Client: The target is a bacterial phosphoesterase, or possibly one domain of it: MWLIISDTHDNIPKIRQFLDEAKRRNVTHIFHCGDVISPFALAEFLKQDCDFYGVFGNNDGEKILLNQKSSGRMKKGPAELIISKYRILMMHEPISIDAFLEANFFDFVFYGHTHKVDVRKSSKTVVLNPGDASGYLSNQATAVFLEPETGQLEVYHL

My starting minibinder has 72 residues: HHISPRARRQNAALRRGIAILRQYIAEYRAEDAADAGDGSPEARAARRRRKSYIRMARNYIRKFQRIIRERQ

A model of the two together, with the target as the first chain:
Amino acid sequence: MWLIISDTHDNIPKIRQFLDEAKRRNVTHIFHCGDVISPFALAEFLKQDCDFYGVFGNNDGEKILLNQKSSGRMKKGPAELIISKYRILMMHEPISIDAFLEANFFDFVFYGHTHKVDVRKSSKTVVLNPGDASGYLSNQATAVFLEPETGQLEVYHL
Amino acid sequence: HHISPRARRQNAALRRGIAILRQYIAEYRAEDAADAGDGSPEARAARRRRKSYIRMARNYIRKFQRIIRERQ
Repeated sequence: MWLIISDTHDNIPKIRQFLDEAKRRNVTHIFHCGDVISPFALAEFLKQDCDFYGVFGNNDGEKILLNQKSSGRMKKGPAELIISKYRILMMHEPISIDAFLEANFFDFVFYGHTHKVDVRKSSKTVVLNPGDASGYLSNQATAVFLEPETGQLEVYHL
Repeated sequence: HHISPRARRQNAALRRGIAILRQYIAEYRAEDAADAGDGSPEARAARRRRKSYIRMARNYIRKFQRIIRERQ
């Protein structure tokens, strides 16, 4: 089980609620698509007994400190990852998402920034924007729980 | 030359993706020009990162273009 989350914007109470649900679901990997923002919010994710991968958002102001605090697991996107057998492209701002959906280069493409949930599938590629985990802009705090082996996913609302 | 409506829509998405990648290359080129002559280690590292991203974007453009040609 994976958690895909984005745009948490230092909302530590909501971050903690999502992470409590992640524990109940036995989440093993957390993918953060940017706008964390502070080292304090990052620390909530790094406390978890999960693998963590993040890309910087446009509001992540202390990028050097976030990179150091995460042991390099917060980095500038676009970022290509191989997790287990899956090829993943992570970014904050959407770059050519429709093309990557159609090109079938990746198993997953995760992005953030728009604060809008996006779930699209091609023959190989799943594109996900988990929405806005802070709820500040969308009035709905969301994240995605994904089972990569089955492709089953849930847009989870707080 | 005969392509399906679905293949035409897929090619249109690939062409839009190419246009977006070209725009990001142009923006990185403008940043290179804006910090030209700054010899600080930070500016040099930023230029190296932009060069790597430009190369990656060009690789994706070539791959998208090949898919379009193979579908025509």

Where does it sit?

Consultant: Two binder helices cover a site combining hydrophobic target residues (P78, I95, F100, F105, F106) with acidic ones (E80, D98, E102). Every residue I number from 76 upward is the target's; lower numbers are the binder's. All structures and outcomes here are computed predictions judged at the interface, not measurements. Each design is compared with the baseline, the best so far.

Client: Should G17->T + M56->K + I67->M go into affinity maturation?

Consultant: No; predicted binding falls sharply. In the baseline, G17's backbone hydrogen-bonds to S96, M56 rests on P78, and I67 meets A103 and F105. The variant has no reliable placement, and no single mutation can be blamed.

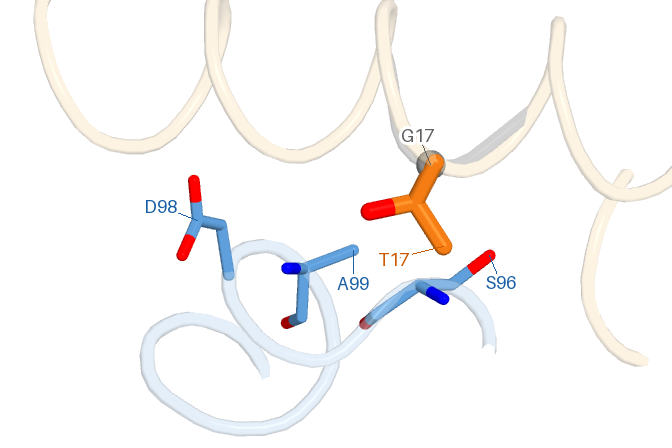
G17->T overlaid on the baseline pose near S96, D98 and A99, with the old residue gray, the new orange and target residues blue. In every panel, a dashed line is a polar contact in that particular model; some don't hold up in repeat predictions, and the text doesn't count them.

Client: Is G17->L alone a tighter or looser binder?

Consultant: Much looser, as modelled. Again no convincing pose emerges. Glycine probably lets the first helix approach S96 so closely that a larger residue cannot fit.

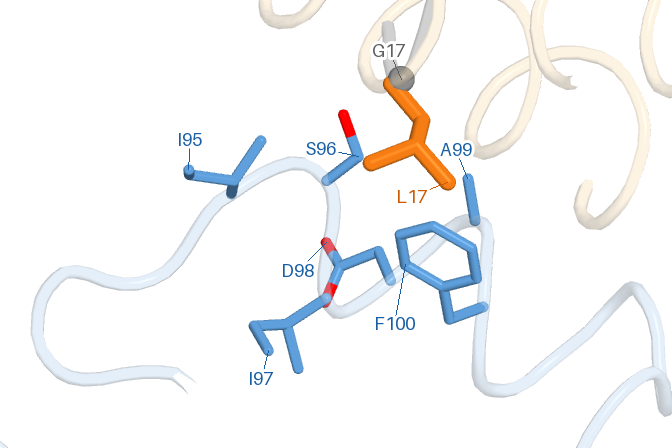
G17->L overlaid on the baseline pose, beside target residues I95 to F100.

Client: Tell me whether Y53->N gains or loses affinity.

Consultant: It loses predicted affinity. Y53, on the second helix, lies along the K76, G77 and P78 loop and hydrogen-bonds to K76's backbone. Asparagine only grazes G77, apparently too small to cover the loop.

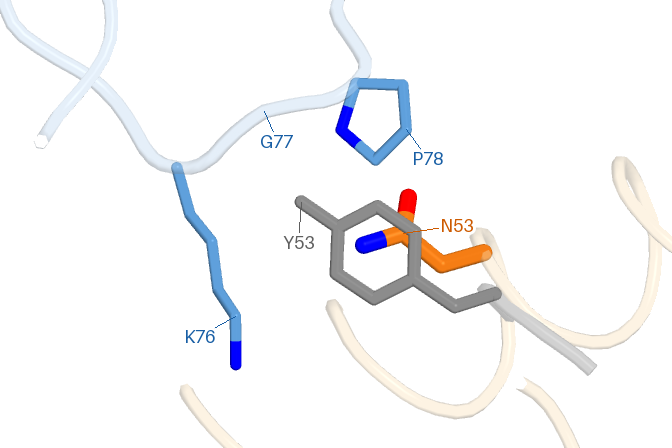
Y53->N beside target K76, G77 and P78.

Client: Should F64->P be avoided?

Consultant: Yes, computed binding drops steeply. F64 nestles among A99, F100, A103 and F105, whereas the variant cannot be placed reliably. Proline removes the ring and probably distorts the second helix.

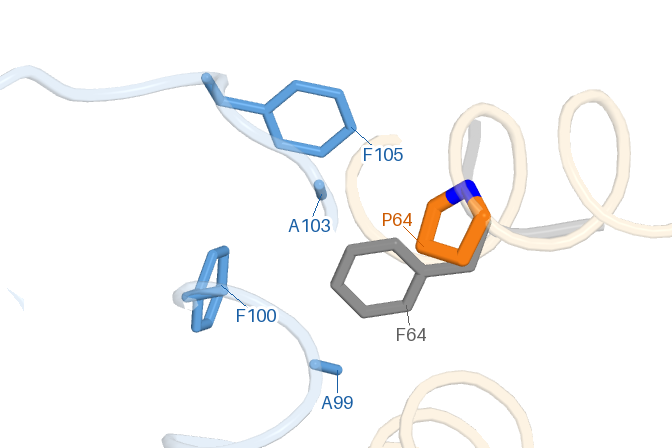
F64->P overlaid on the baseline pose, with target A99, F100, A103 and F105.

Client: Does Y53->F favour binding or disfavour it?

Consultant: It strongly favours predicted binding and becomes the baseline. Without the hydroxyl, the bond to K76 goes and the ring settles against P78 and I95, while L14 gains contact with A103. A purely nonpolar ring may suit that patch better.

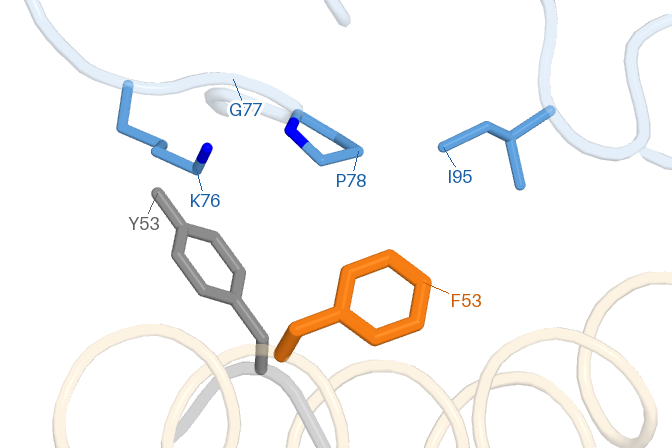
Y53->F with target K76, G77, P78 and I95.

Client: Is F53->V + Y60->H + K63->M worth taking forward?

Consultant: No; expected binding is far weaker. V53 keeps I95 but loses P78. H60 still hydrogen-bonds to E80 but loses F105, which M63 touches as lysine did. The binder also shifts, perhaps because the smaller side chains at 53 and 60 anchor it less well.

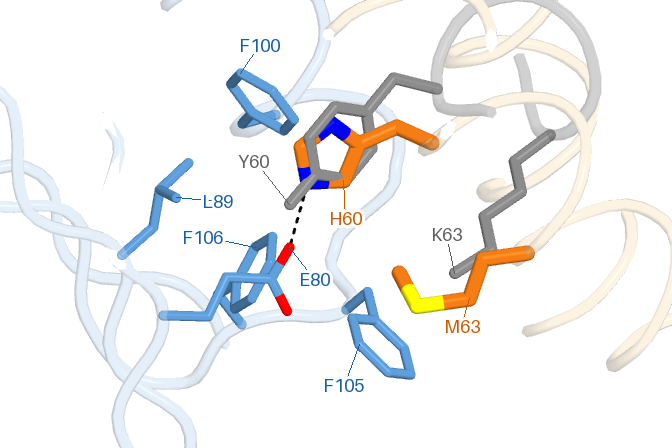
Y60->H + K63->M with target E80, F100, F105 and F106.

Client: Is Q10->Y + R16->V tighter or looser than the baseline?

Consultant: Far looser, by prediction. On the first helix, Q10 lies against E102 and R16 forms a salt bridge with D98. The variant has no trustworthy pose; losing that charge pair may contribute.

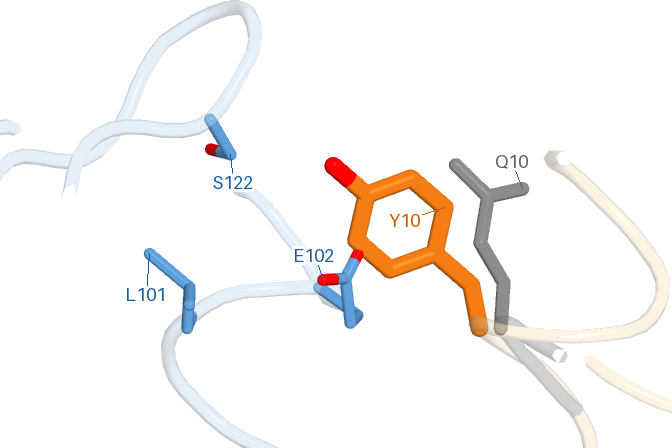
Q10->Y overlaid on the baseline pose, near target L101, E102 and S122.

Client: Does I20->E + R49->Q gain or lose affinity?

Consultant: It gains predicted affinity, and both mutations join the baseline. I20 only brushes I95 and S96, whereas E20 leans on I95 and hydrogen-bonds to S96's backbone. Q49 touches K76 as arginine did. The new bond is a plausible cause, though neither mutation is tested alone.

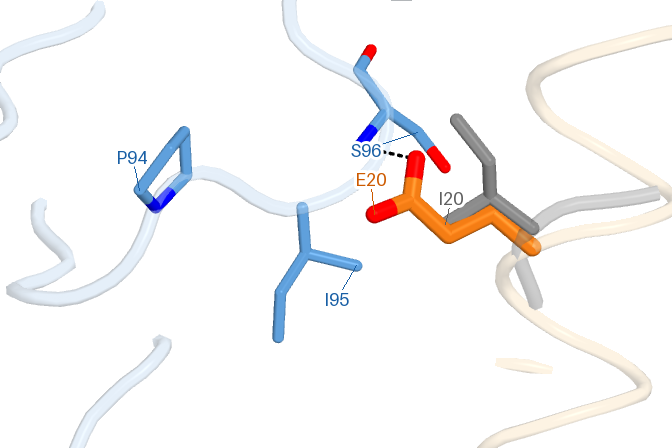
I20->E beside target P94, I95 and S96.

Client: Should I avoid Q10->R + M56->K?

Consultant: Not necessarily; modelled binding is about the same, so the baseline stays. R10 turns a hydrogen bond with E102 into a salt bridge, while K56 gives up methionine's packing against E80 and most of it against P78. The effects may cancel, or both may be small.

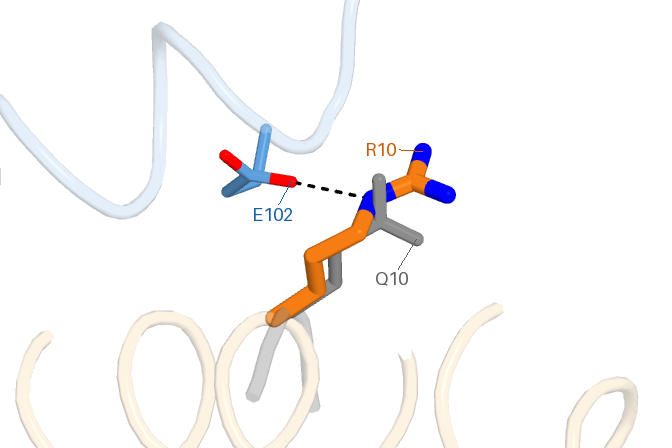
Q10->R beside target E102.

Client: Does A13->I + Y24->A help or hinder binding?

Consultant: Neither, the prediction suggests, and the baseline stands. I13 touches D98 as alanine did, while A24 hardly reaches tyrosine's partner, I95. R16's salt bridge and E20's packing disappear, but new contacts, including L21 with I95 and a salt bridge from R71 to E102, may compensate.

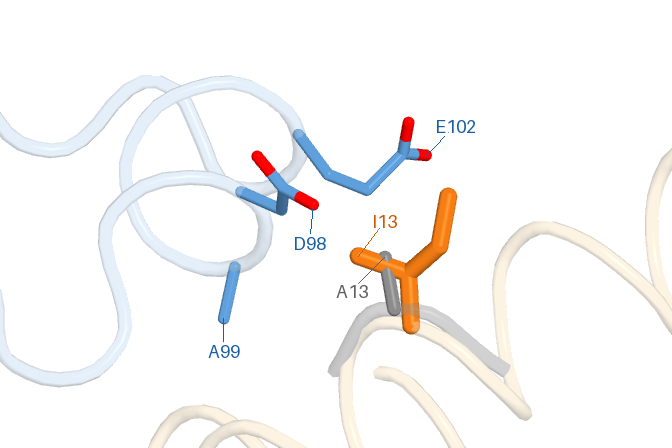
A13->I with target D98, A99 and E102.

Client: Should L14->Y + M56->R + Y60->V go into maturation?

Consultant: No; it is predicted to undermine binding badly. In the baseline, L14 meets A99 and A103, M56 meets P78 and E80, and Y60 bonds to E80 amid F100, F105 and F106. With no dependable pose for the variant, the cause stays unresolved.

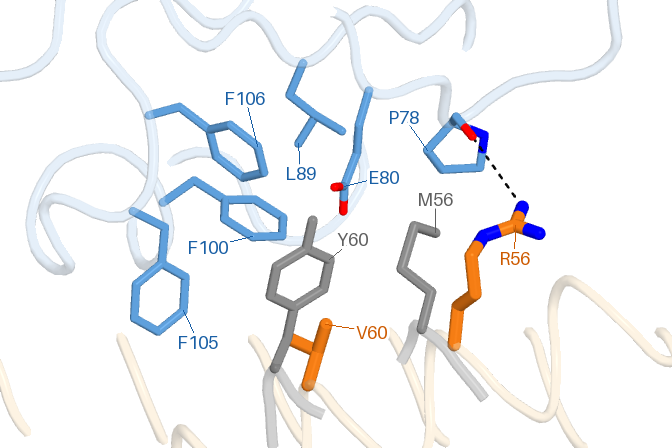
Y60->V + M56->R with target P78, E80, F100, F105 and F106.

Client: Is L14->M + Q49->M + F64->W tighter or looser?

Consultant: Much looser, as computed. Both methionines keep their predecessors' partners, and E20 gains a hydrogen bond to S96. W64 reaches S96 but loses F105. Tryptophan may be too bulky there, but the contacts do not readily explain so large a drop.

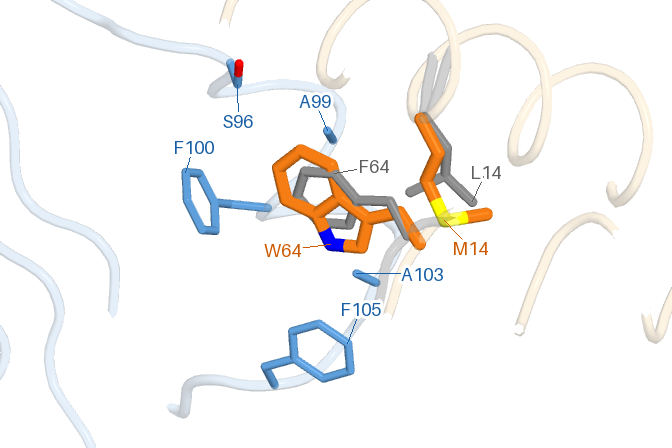
F64->W + L14->M with target S96, A99, F100, A103 and F105.

Client: Tell me whether E20->I + Y60->N gains or loses affinity.

Consultant: It loses a great deal of predicted affinity. I20 forfeits the bond to S96's backbone. N60 keeps E80 and F100 but loses F105 and F106, and R16's salt bridge goes too. The E80 hydrogen bond apparently cannot make up for those losses.

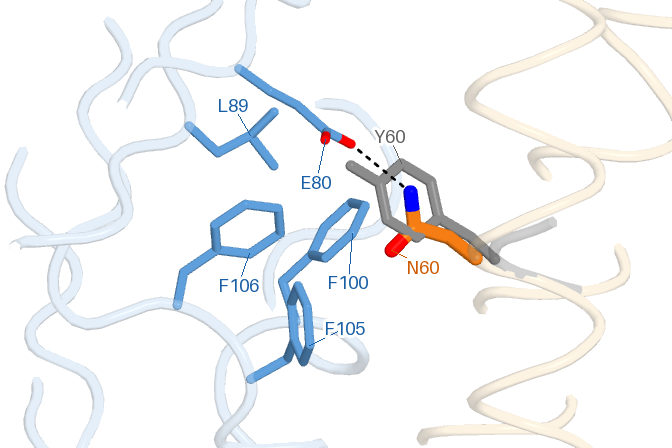
Y60->N with target E80, F100, F105 and F106.

Client: Should L14->H + E20->K be avoided?

Consultant: Yes, expected binding falls a long way. The binder shifts: H14 trades leucine's packing against A99 and A103 for F105 and a bond to A103's backbone. K20 leaves I95 and S96 for a salt bridge with D98. The reversed charge may pull the first helix out of position.

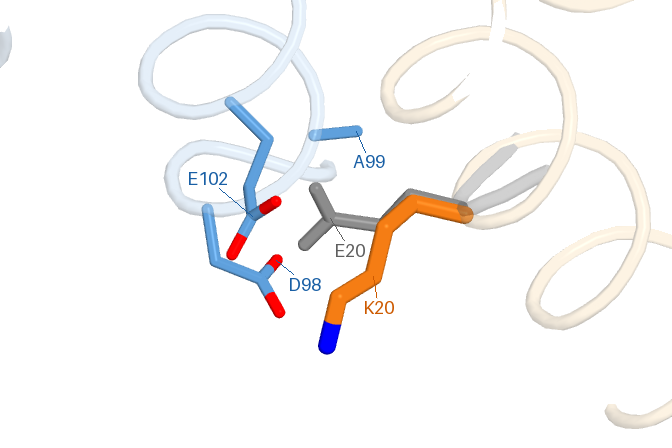
E20->K near target D98, A99 and E102, with the baseline binder overlaid on the variant's pose.

Client: Does A13->D + E20->L + F53->N favour binding?

Consultant: It disfavours predicted binding. In a shifted pose, position 13 moves from D98 to A103 and N104, L20 meets A99 and E102 instead of I95 and S96, and N53 loses P78. Repulsion between D13 and D98 could contribute.

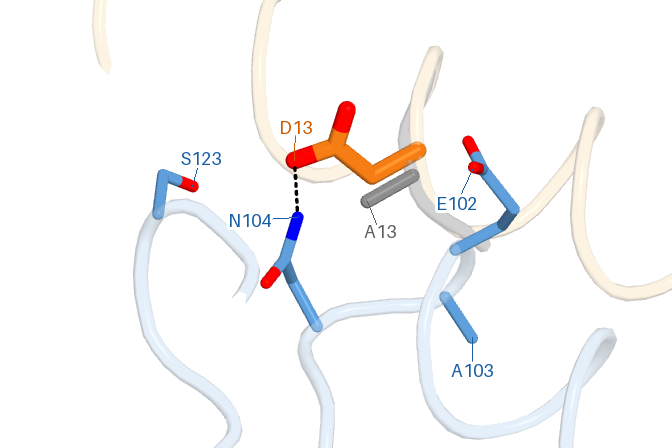
A13->D near target E102, A103 and N104, with the baseline binder overlaid on the variant's pose.

Client: Is Q49->W + F53->E one to take forward?

Consultant: No; modelled binding weakens. W49 still touches K76, but E53 merely skims G77 and P78, where phenylalanine presses against P78 and I95. A carboxylate probably suits that nonpolar surface poorly, though tryptophan's share is unknown.

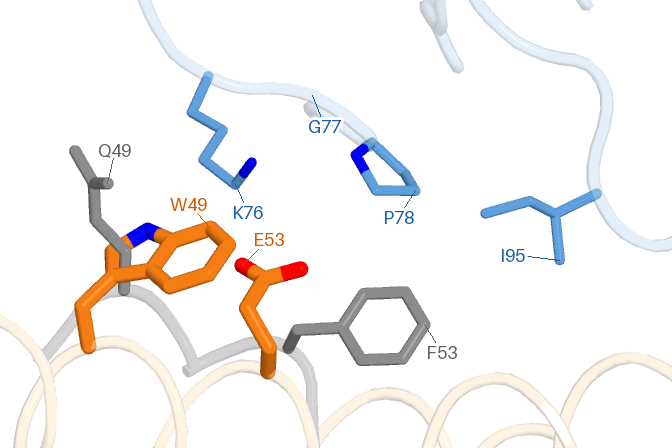
F53->E + Q49->W with target K76, G77, P78 and I95.

Client: Is A57->F + E70->D + R71->N tighter or looser?

Consultant: Tighter, by prediction, so all three enter the baseline. A57 has no lasting contact, but F57 reaches P78 from the second helix. M56 leaves P78, and F53 exchanges I95 for K76 and G77. Position 70 stays off the target, and N71 loses a faint contact with E102. The added ring seems the likeliest contributor, but it is not isolated.

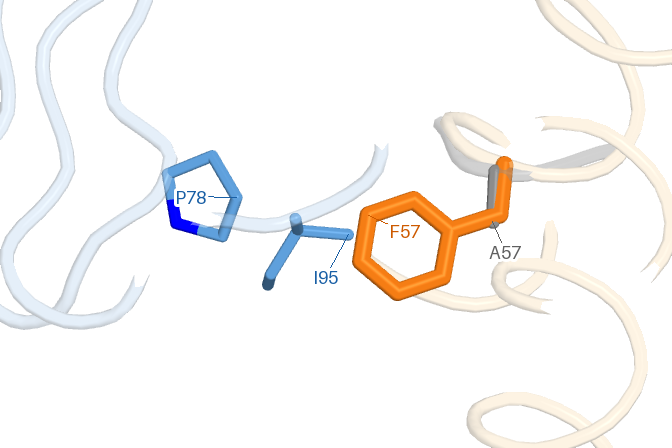
A57->F beside target P78 and I95.

Client: Does Q10->W + R16->Y gain or lose affinity?

Consultant: It loses computed affinity. Like glutamine, W10 touches and hydrogen-bonds to E102, but Y16 makes no stable contact and E20 slips off I95. The missing salt bridge to D98 may matter, although an earlier design loses it at no net cost.

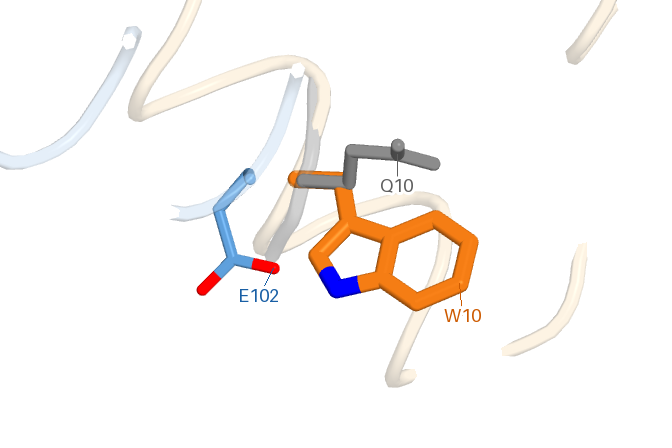
Q10->W beside target E102.

Client: Should I avoid E20->L + F53->N?

Consultant: Yes, predicted binding drops. L20 keeps I95, but its side chain cannot hydrogen-bond to S96. N53 scarcely reaches K76, G77 and P78, which phenylalanine covers, echoing Y53->N.

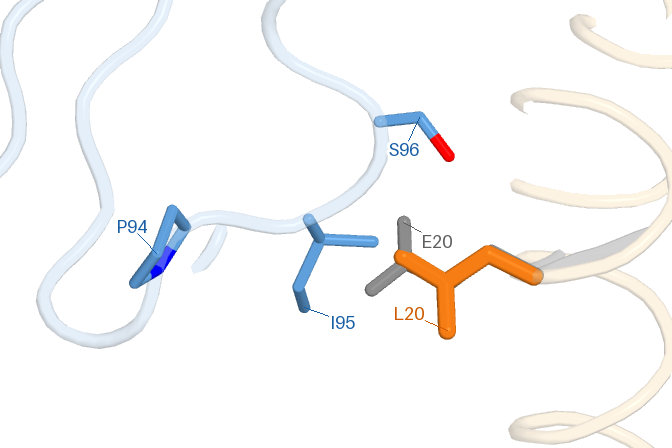
E20->L beside target P94, I95 and S96.

Client: Which design comes out best overall?

Consultant: The one carrying I20->E + R49->Q + Y53->F + A57->F + E70->D + R71->N, with a confidently modelled interface and far better predicted binding than the start: HHISPRARRQNAALRRGIAELRQYIAEYRAEDAADAGDGSPEARAARRQRKSFIRMFRNYIRKFQRIIRDNQ

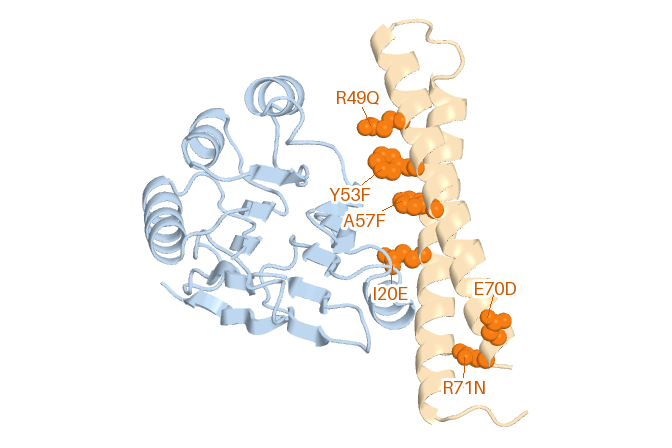
The final complex, with the target pale blue, the binder pale orange and side chains differing from the start as orange spheres.

Client: So what does this target want from a binder?

Consultant: On the second helix, the predictions favour aromatic rings. The clearest case is phenylalanine at 53 against the P78 loop, probably helped by another at 57. Y60 pairs a hydrogen bond to E80 with packing against F100, F105 and F106, while F64 fills the neighbouring patch.

On the first helix, they favour glycine at 17 beside S96. Less certainly, because these mutations come in groups, they favour leucine at 14 against A99 and A103, arginine at 16 facing D98, and glutamate at 20 reaching S96's backbone.

They argue against bulk at 17, proline at 64 and small or charged replacements at 53. Designs that shrink Y60, or put tryptophan at 64, lysine at 20 or aspartate at 13, also fare poorly in prediction, though always alongside other mutations.